# Fitting a helical minibinder to an AraC-type helix-turn-helix domain

The target, the DNA-binding helix-turn-helix domain of an AraC-type transcriptional regulator from Synechococcaceae: MQIIVKVREYFGLHFQESIDLSQLPALLGISQDCLDLSFMQARGISLSQALQEFRLNKLFAALTDQPRQGLGHAIEACGLSQTKGVVAQFEHAFGIEMPLFMLTCRRAADDRLFRQDHPNSDALVLPT

The starting binder, 73 residues long: SELDRMAKAIKGTADVAQKFPGGKDNLRLKTLELLHHVLDRREETAEGAEREYIKALMKAAEEAMAAIRELMQ

Modelled complex:
Amino acid sequence: MQIIVKVREYFGLHFQESIDLSQLPALLGISQDCLDLSFMQARGISLSQALQEFRLNKLFAALTDQPRQGLGHAIEACGLSQTKGVVAQFEHAFGIEMPLFMLTCRRAADDRLFRQDHPNSDALVLPT
Amino acid sequence: SELDRMAKAIKGTADVAQKFPGGKDNLRLKTLELLHHVLDRREETAEGAEREYIKALMKAAEEAMAAIRELMQ
């Protein structure tokens, strides 16, 4: 469990840039065999797959937070600019087509802005 | 329509989770939670048949999320 936390922390600091996974054991102060075995036992996926999933989760969060930014900009900011088929991978992972996802994110963001400007909006909802 | 596309996404996400459990279940939960949230907000101002459709979609999303959480245990 401690190794998983260290890997997640390292991904959190560096996911936007190139990561050489072959250097990760030395950077974490553990052997390659220890890292590979412990991580596979805890997560059931490879380090490479875990990094890609981490970046796709960051893309999800980036788009929900700022849904009107350019999609290409968000992809680059999440370290995914060199990944082939990012949109297809995202759609497969999250089970939603990207255009609908972006529209849904914009709807959610508009609701947050409305509630910031009208702090009593929950008190204004009439029962029906 | 937008609601029809959301319905397709909810059904598609639920169908994939049931056929291929594990792996991506937590990612699909995030999608369903987002869709449910937006549907819930839209239901507050919807009327008539549209409101009933939104309620049905929300129920479908809730059932899908519950089923996925059960598979993750």

The site runs from the target's E53, N57 and F60, across the F94–I96 turn, and along a helix bearing L100, T104, R107 and D111. The binder covers it with helices 1 and 2, joined by a loop. All structures and binding changes here are computed predictions, not experimental observations.

Each step alters the baseline, the best design so far. Substituted residues belong to the binder, and the partners they touch belong to the target.

## The two contact helices

Q: In step 1, E2 in helix 1 lies against L103 and forms a salt bridge with R107, while L27 in helix 2 touches E53, A93 and F94. Does E2I with L27V strengthen binding?

A: No, predicted binding gets much weaker, and no reliable complex emerges. Isoleucine cannot keep the salt bridge, and the shorter valine may fall short of F94. Either could be responsible.

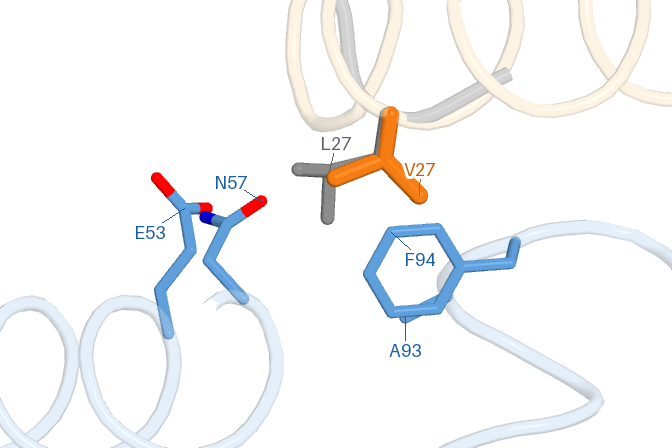
L27V near E53, N57, A93 and F94, overlaid on the baseline pose, with the old side chain gray, the new one orange and target residues blue. The close-ups each come from a single predicted structure, whose polar contacts are dashed; the description keeps to bonds found in a majority of the models.

Q: Step 2 changes E2, the partner of R107, and M6, which rests on L100 from helix 1. Does binding get better or worse with E2R and M6N?

A: Much worse, most likely, with no dependable pose. Arginine would face another positive charge, and polar asparagine is probably a poor match for leucine.

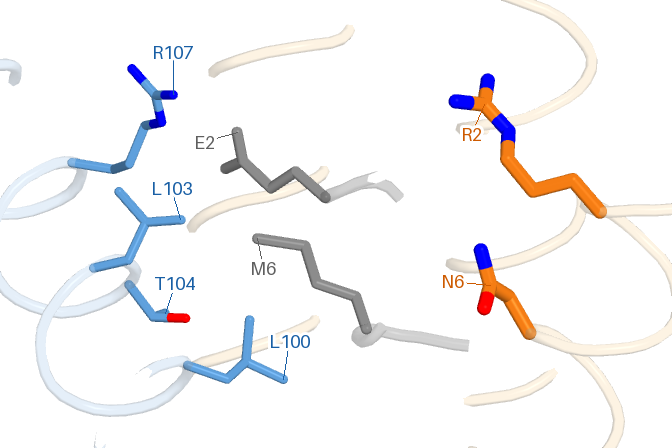
M6N and E2R near L100, L103, T104 and R107, overlaid on the baseline pose.

Q: For step 3, consider A9S and R41N. A9 in helix 1 grazes G95, I96 and L100. R41 in helix 2 touches D111 but sits near positively charged R115. Does the pair raise, lower or preserve binding?

A: It raises predicted binding and becomes the baseline. S9 hydrogen-bonds to the G95 backbone, while binder T13 loses its bond there. N41 hydrogen-bonds to D111 and R115. The added bonds or the relief of repulsion may help, but neither substitution can be credited alone.

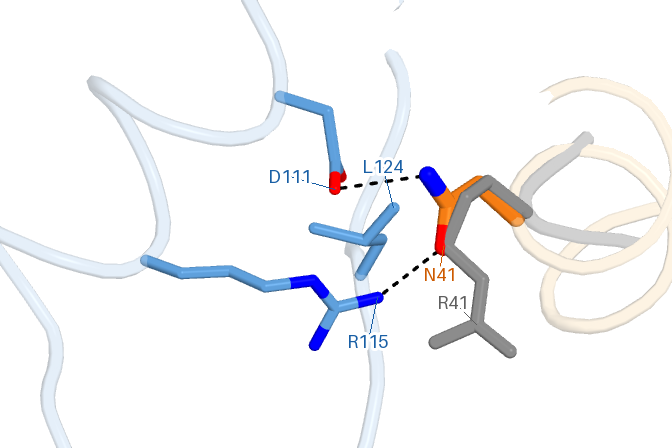
R41N beside D111, R115 and L124.

Q: Step 4 replaces L34, which meets F101 and T104 from helix 2, and N41, bonded to D111 and R115. Does L34S with N41E strengthen binding?

A: No, binding is predicted to fall sharply, and the binder cannot be placed reliably. Serine gives up nonpolar surface, and glutamate, though it could attract R115, may be repelled by D111.

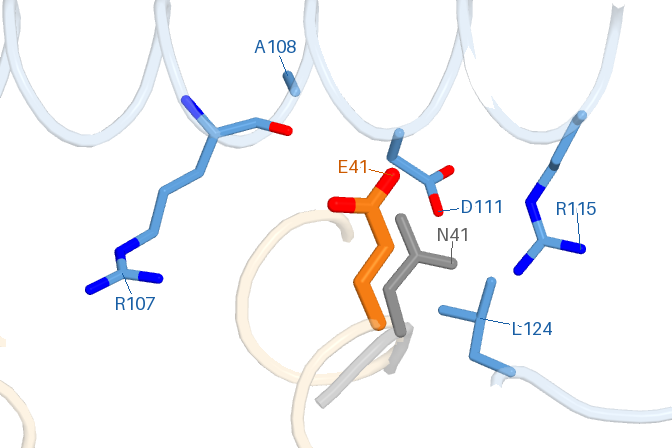
N41E near R107, D111 and R115, overlaid on the baseline pose.

Q: Step 5 stays in helix 2, where R28 bonds to the H92 backbone and touches F94, and K30 bonds to N57 and lies on F60. Is binding better or worse with R28E and K30R?

A: Far worse, most likely, with no trustworthy pose. Glutamate cannot donate a hydrogen bond to a backbone carbonyl, and arginine's broader tip may fit poorly beside F60.

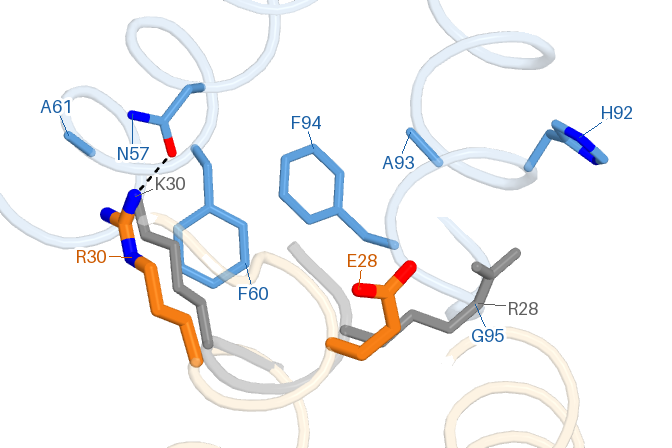
K30R and R28E near N57, F60, H92 and F94.

## The rim and the helix faces

Q: For step 6, consider K24R and R42S. K24 in the loop only brushes E53 and A93, and R42 in helix 2 sits near the like-charged R107. Do they raise, lower or preserve binding?

A: They roughly preserve predicted binding, so the baseline stays. R24 settles on A93, and S42 hardly reaches R107. Binder T13 regains its G95 bond, while R28 leaves F94. Removing a nearby like charge brings no evident gain here.

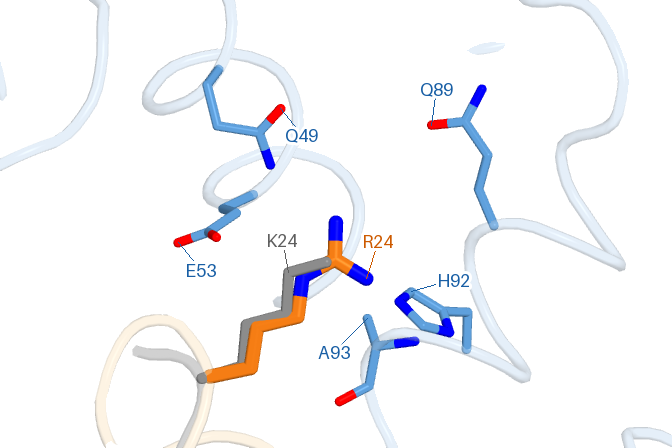
K24R near E53, H92 and A93.

Q: Step 7 changes K30, on N57 and F60, and V38, which nestles among T104, R107 and A108 from helix 2. Does K30R with V38K strengthen binding?

A: No, modelled binding is much weaker and the pose uncertain. Lysine plausibly crowds a snug spot and brings positive charge to R107. K30R has now appeared in two losses, but never alone.

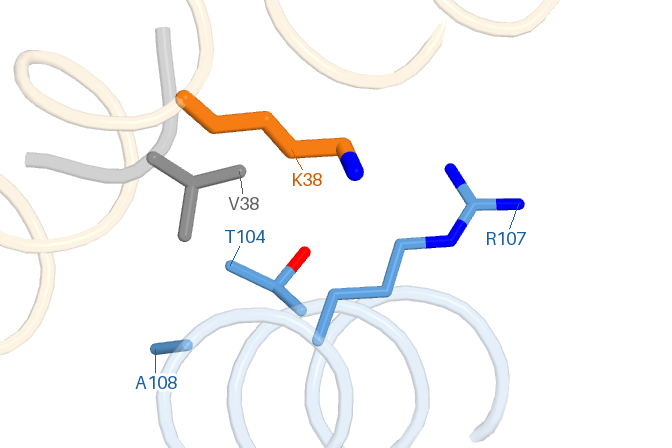
V38K beside T104, R107 and A108.

Q: In step 8, S9 bonds to the G95 backbone, and E44 in helix 2 forms a salt bridge with R115. Is binding better or worse with S9E and E44A?

A: Much worse, most likely, and no convincing complex forms. Alanine removes the bridge, while glutamate may be too large for the turn and too near the target's acidic E97.

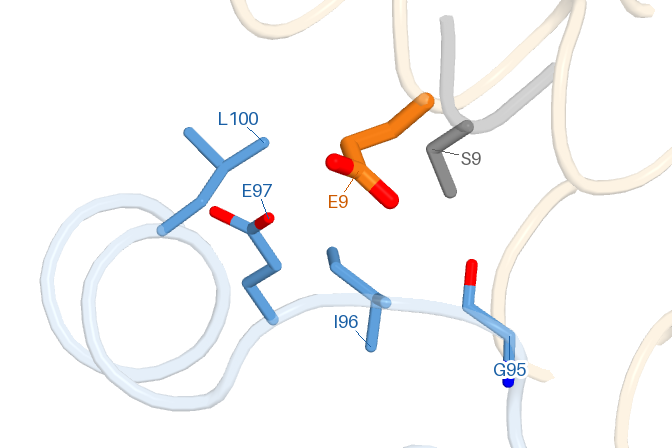
S9E near G95, I96, E97 and L100.

Q: For step 9, consider T45S and A67K. T45 in helix 2 touches L124, and A67 in helix 3 has no lasting target contact. Do they raise, lower or preserve binding?

A: They lower predicted binding. Neither new residue holds a contact, and the binder shifts. It gains contacts at A93, F94 and I96, but loses packing on L100 and L103 and the S9 bond to G95. Threonine's lost methyl may matter, though the contacts do not clearly explain the shift.

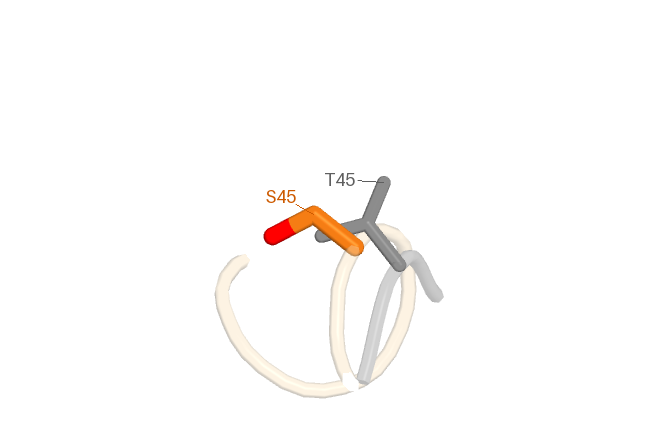
T45S, with the old binder overlaid on the new pose and no target residue close enough to draw.

Q: Step 10 returns to E2, against L103 and R107, and S9, bonded to G95. Does E2K with S9F strengthen binding?

A: No, predicted binding drops steeply, without a credible pose. Lysine would turn attraction to R107 into repulsion, and phenylalanine probably lacks room against the turn.

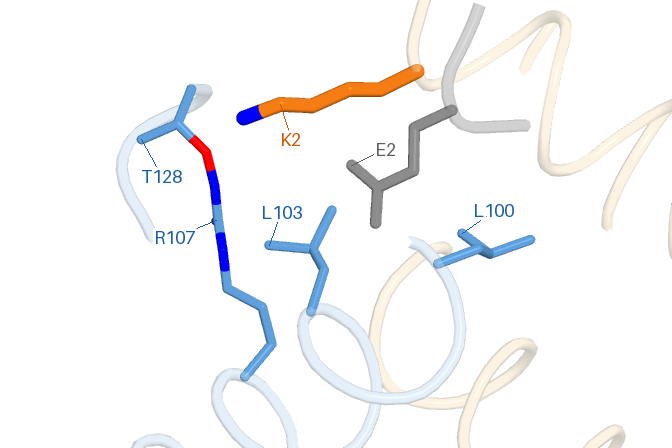
E2K near L100, L103 and R107.

Q: Step 11 alters M6, on L100, and K24, skimming E53 and A93. Is binding better or worse with M6L and K24R?

A: Far worse, most likely. L6 still meets L100 and R24 touches A93. Binder T13 regains its G95 bond, but S9 loses its own, and R28 lets go of H92 and F94. Since K24R is tolerated in step 6, suspicion falls on the branched leucine, though this is not an isolated test.

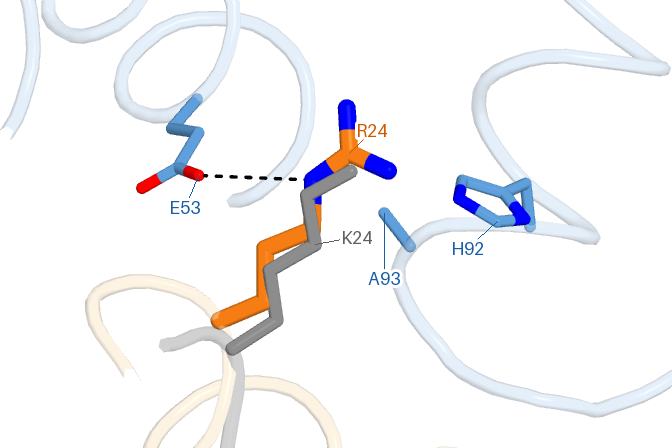
K24R near E53, H92 and A93.

## The loop and the patch around F94

Q: For step 12, consider K24N and N41R. K24 has only glancing contact with E53 and A93, whereas N41 bonds to D111 and R115. Do they raise, lower or preserve binding?

A: They raise predicted binding, giving a new baseline. N24 bonds to N57 and touches F94, while the restored R41 again lies on D111 near R115. The pose shifts: binder S9 trades its G95 bond for packing on I96, T13 bonds to the F94 backbone, and L27 reaches N57. Packing by binder E2 and R5 is lost. The loop's new hold may outweigh these losses, and asparagine at 41 is evidently dispensable.

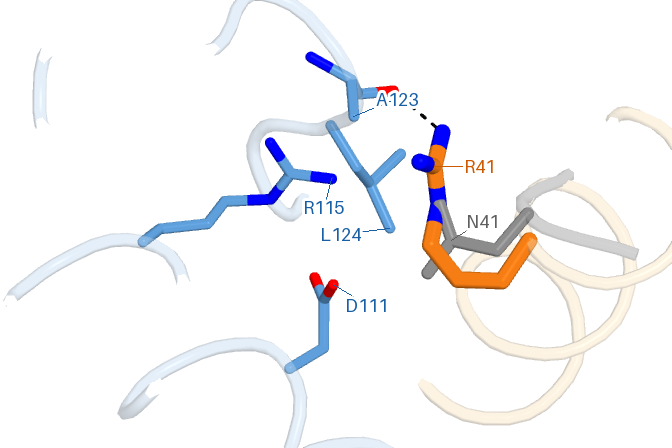
N41R near D111, R115 and L124, with the old binder overlaid on the new pose.

Q: In step 13, L27 lies against N57, F60 and F94, and R41 against D111. Does L27D with R41K strengthen binding?

A: No, predicted binding is much weaker. D27 still touches F60 and F94, and K41 still touches D111. The likelier cost is stripping water from a charged aspartate between aromatic rings.

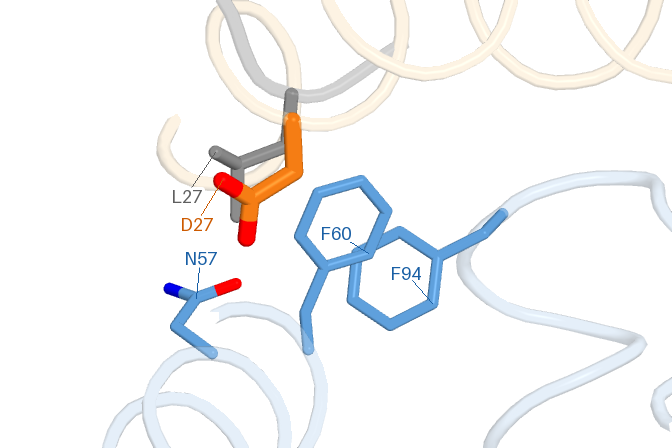
L27D beside N57, F60 and F94.

Q: Step 14 changes L27, on that same patch, and E33 in helix 2, which has no persistent target partner. Is binding better or worse with L27H and E33W?

A: Much worse, most likely. H27 bonds to N57 and touches E53, A93 and F94, but not F60. W33 reaches H118 and L124. These added contacts do not explain the loss, although polar histidine may suit the patch less well than leucine.

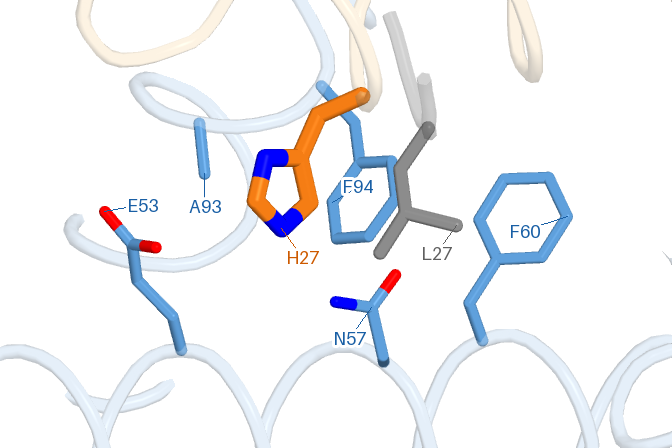
L27H among E53, N57, F60, A93 and F94.

Q: For step 15, consider T13V and N24F. T13 in helix 1 bonds to the F94 backbone, and N24 bonds to N57 and touches F94. Do they raise, lower or preserve binding?

A: They raise predicted binding and are carried forward. V13 only skims F94 and G95, but F24 spreads over E53, L56, N57, A93 and F94. Burying the ring plausibly repays both lost hydrogen bonds, though valine may also contribute.

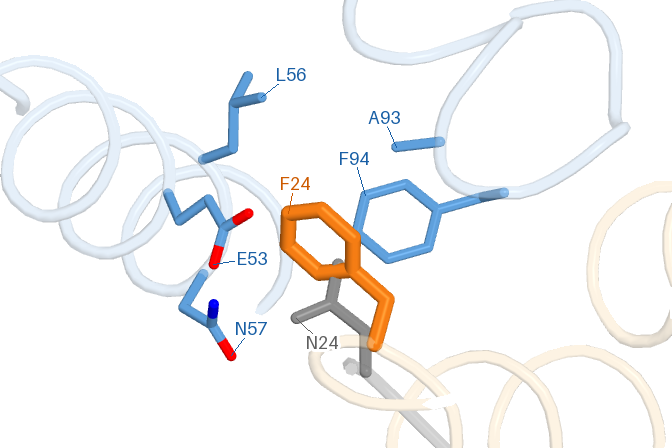
N24F among E53, L56, N57, A93 and F94.

## The target's turn and the helix beyond it

Q: In step 16, R28 bonds to the A93 backbone, and L34 lies loosely near T64, F101, T104, C105 and A108. Does R28N with L34K strengthen binding?

A: No, it is predicted to weaken greatly, leaving no reliable pose. Asparagine may be too short to reach the backbone, and lysine would bring charge into largely nonpolar surroundings.

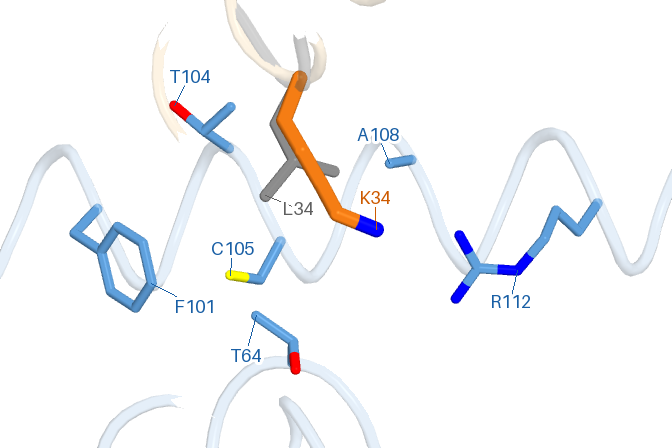
L34K near T64, F101, T104, C105 and A108, overlaid on the baseline pose.

Q: Step 17 replaces E2, paired with R107, and H37 in helix 2, which touches A108 and bonds to D111. Is binding better or worse with E2M and H37F?

A: Most likely neither, so the baseline stands. M2 rests on L103, and F37 on A108 and D111. Binder T31 and V38 add contacts with F101 and A108, respectively. Extra packing seems to offset the lost polar interactions.

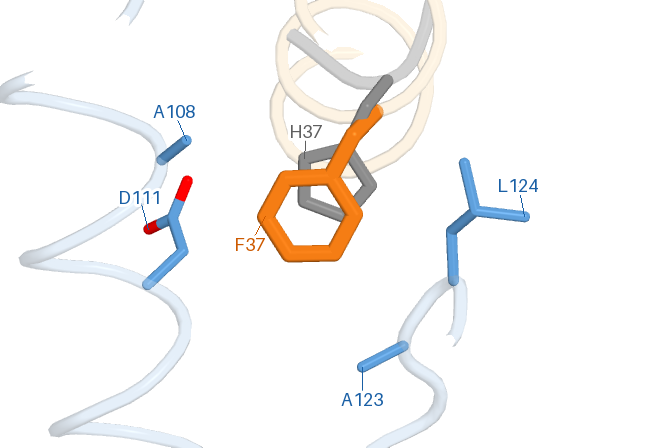
H37F near A108, D111 and L124.

Q: For step 18, consider S9F and R28W. S9 sits against I96, and R28 bonds to the A93 backbone. Do they raise, lower or preserve binding?

A: They lower predicted binding greatly, and the pose becomes uncertain. Both bulky rings may crowd the turn, and arginine's backbone bond is probably lost.

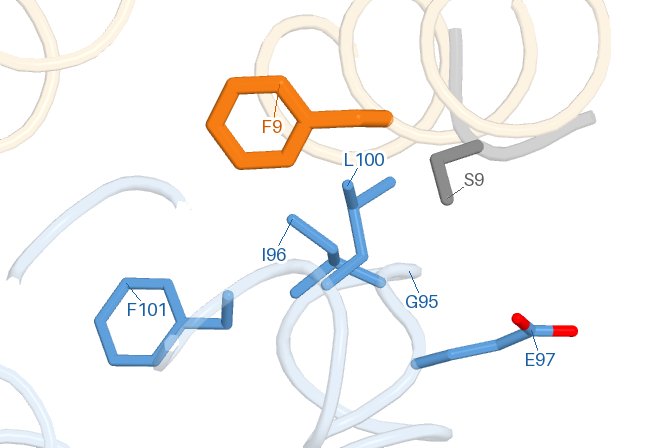
S9F near G95, I96, L100 and F101.

## What this target wants

The best design comes from step 15 and is predicted to bind far better than the start, in a confidently modelled complex. It carries A9S, T13V and K24F, with position 41 back to arginine.

Its sequence: SELDRMAKSIKGVADVAQKFPGGFDNLRLKTLELLHHVLDRREETAEGAEREYIKALMKAAEEAMAAIRELMQ

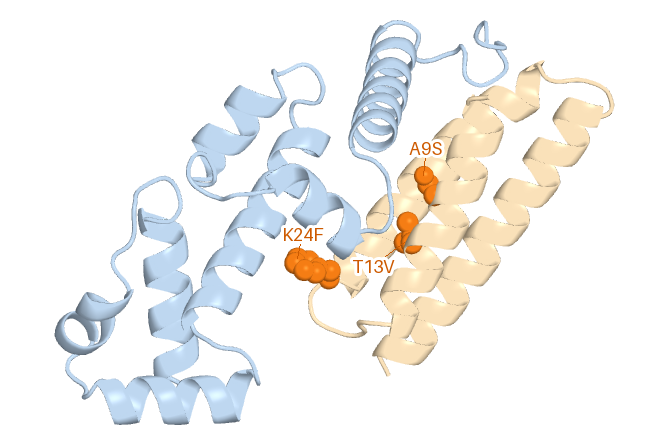
The final complex, target pale blue and binder pale orange, with side chains that differ from the start as orange spheres.

The predictions favor nonpolar cover around the target's F94, with binder F24 reaching L56 and L27 reaching F60. Binder V16 lies on F94 and G95, T31 and L35 on I96, M6 on L100, and V38 on T104 and R107. The models also favor a small residue at 9, leucine at 34, lysine at 30, and an arginine at 28 that reaches the target's backbone.

Polar contacts look more negotiable. Binder E2 pairs with R107, K8 with E97 and H37 with D111, yet replacing E2 and H37 together with nonpolar residues is tolerated. Both arginine and asparagine at 41 appear in improved designs.

The predictions disfavor bulk at 9, polar or charged residues at 27 and 34, and positive charge at 2 or 38 beside R107. Even the conservative L27V and M6L accompany large losses. Because every step changes two residues, these preferences are inferences from pairs.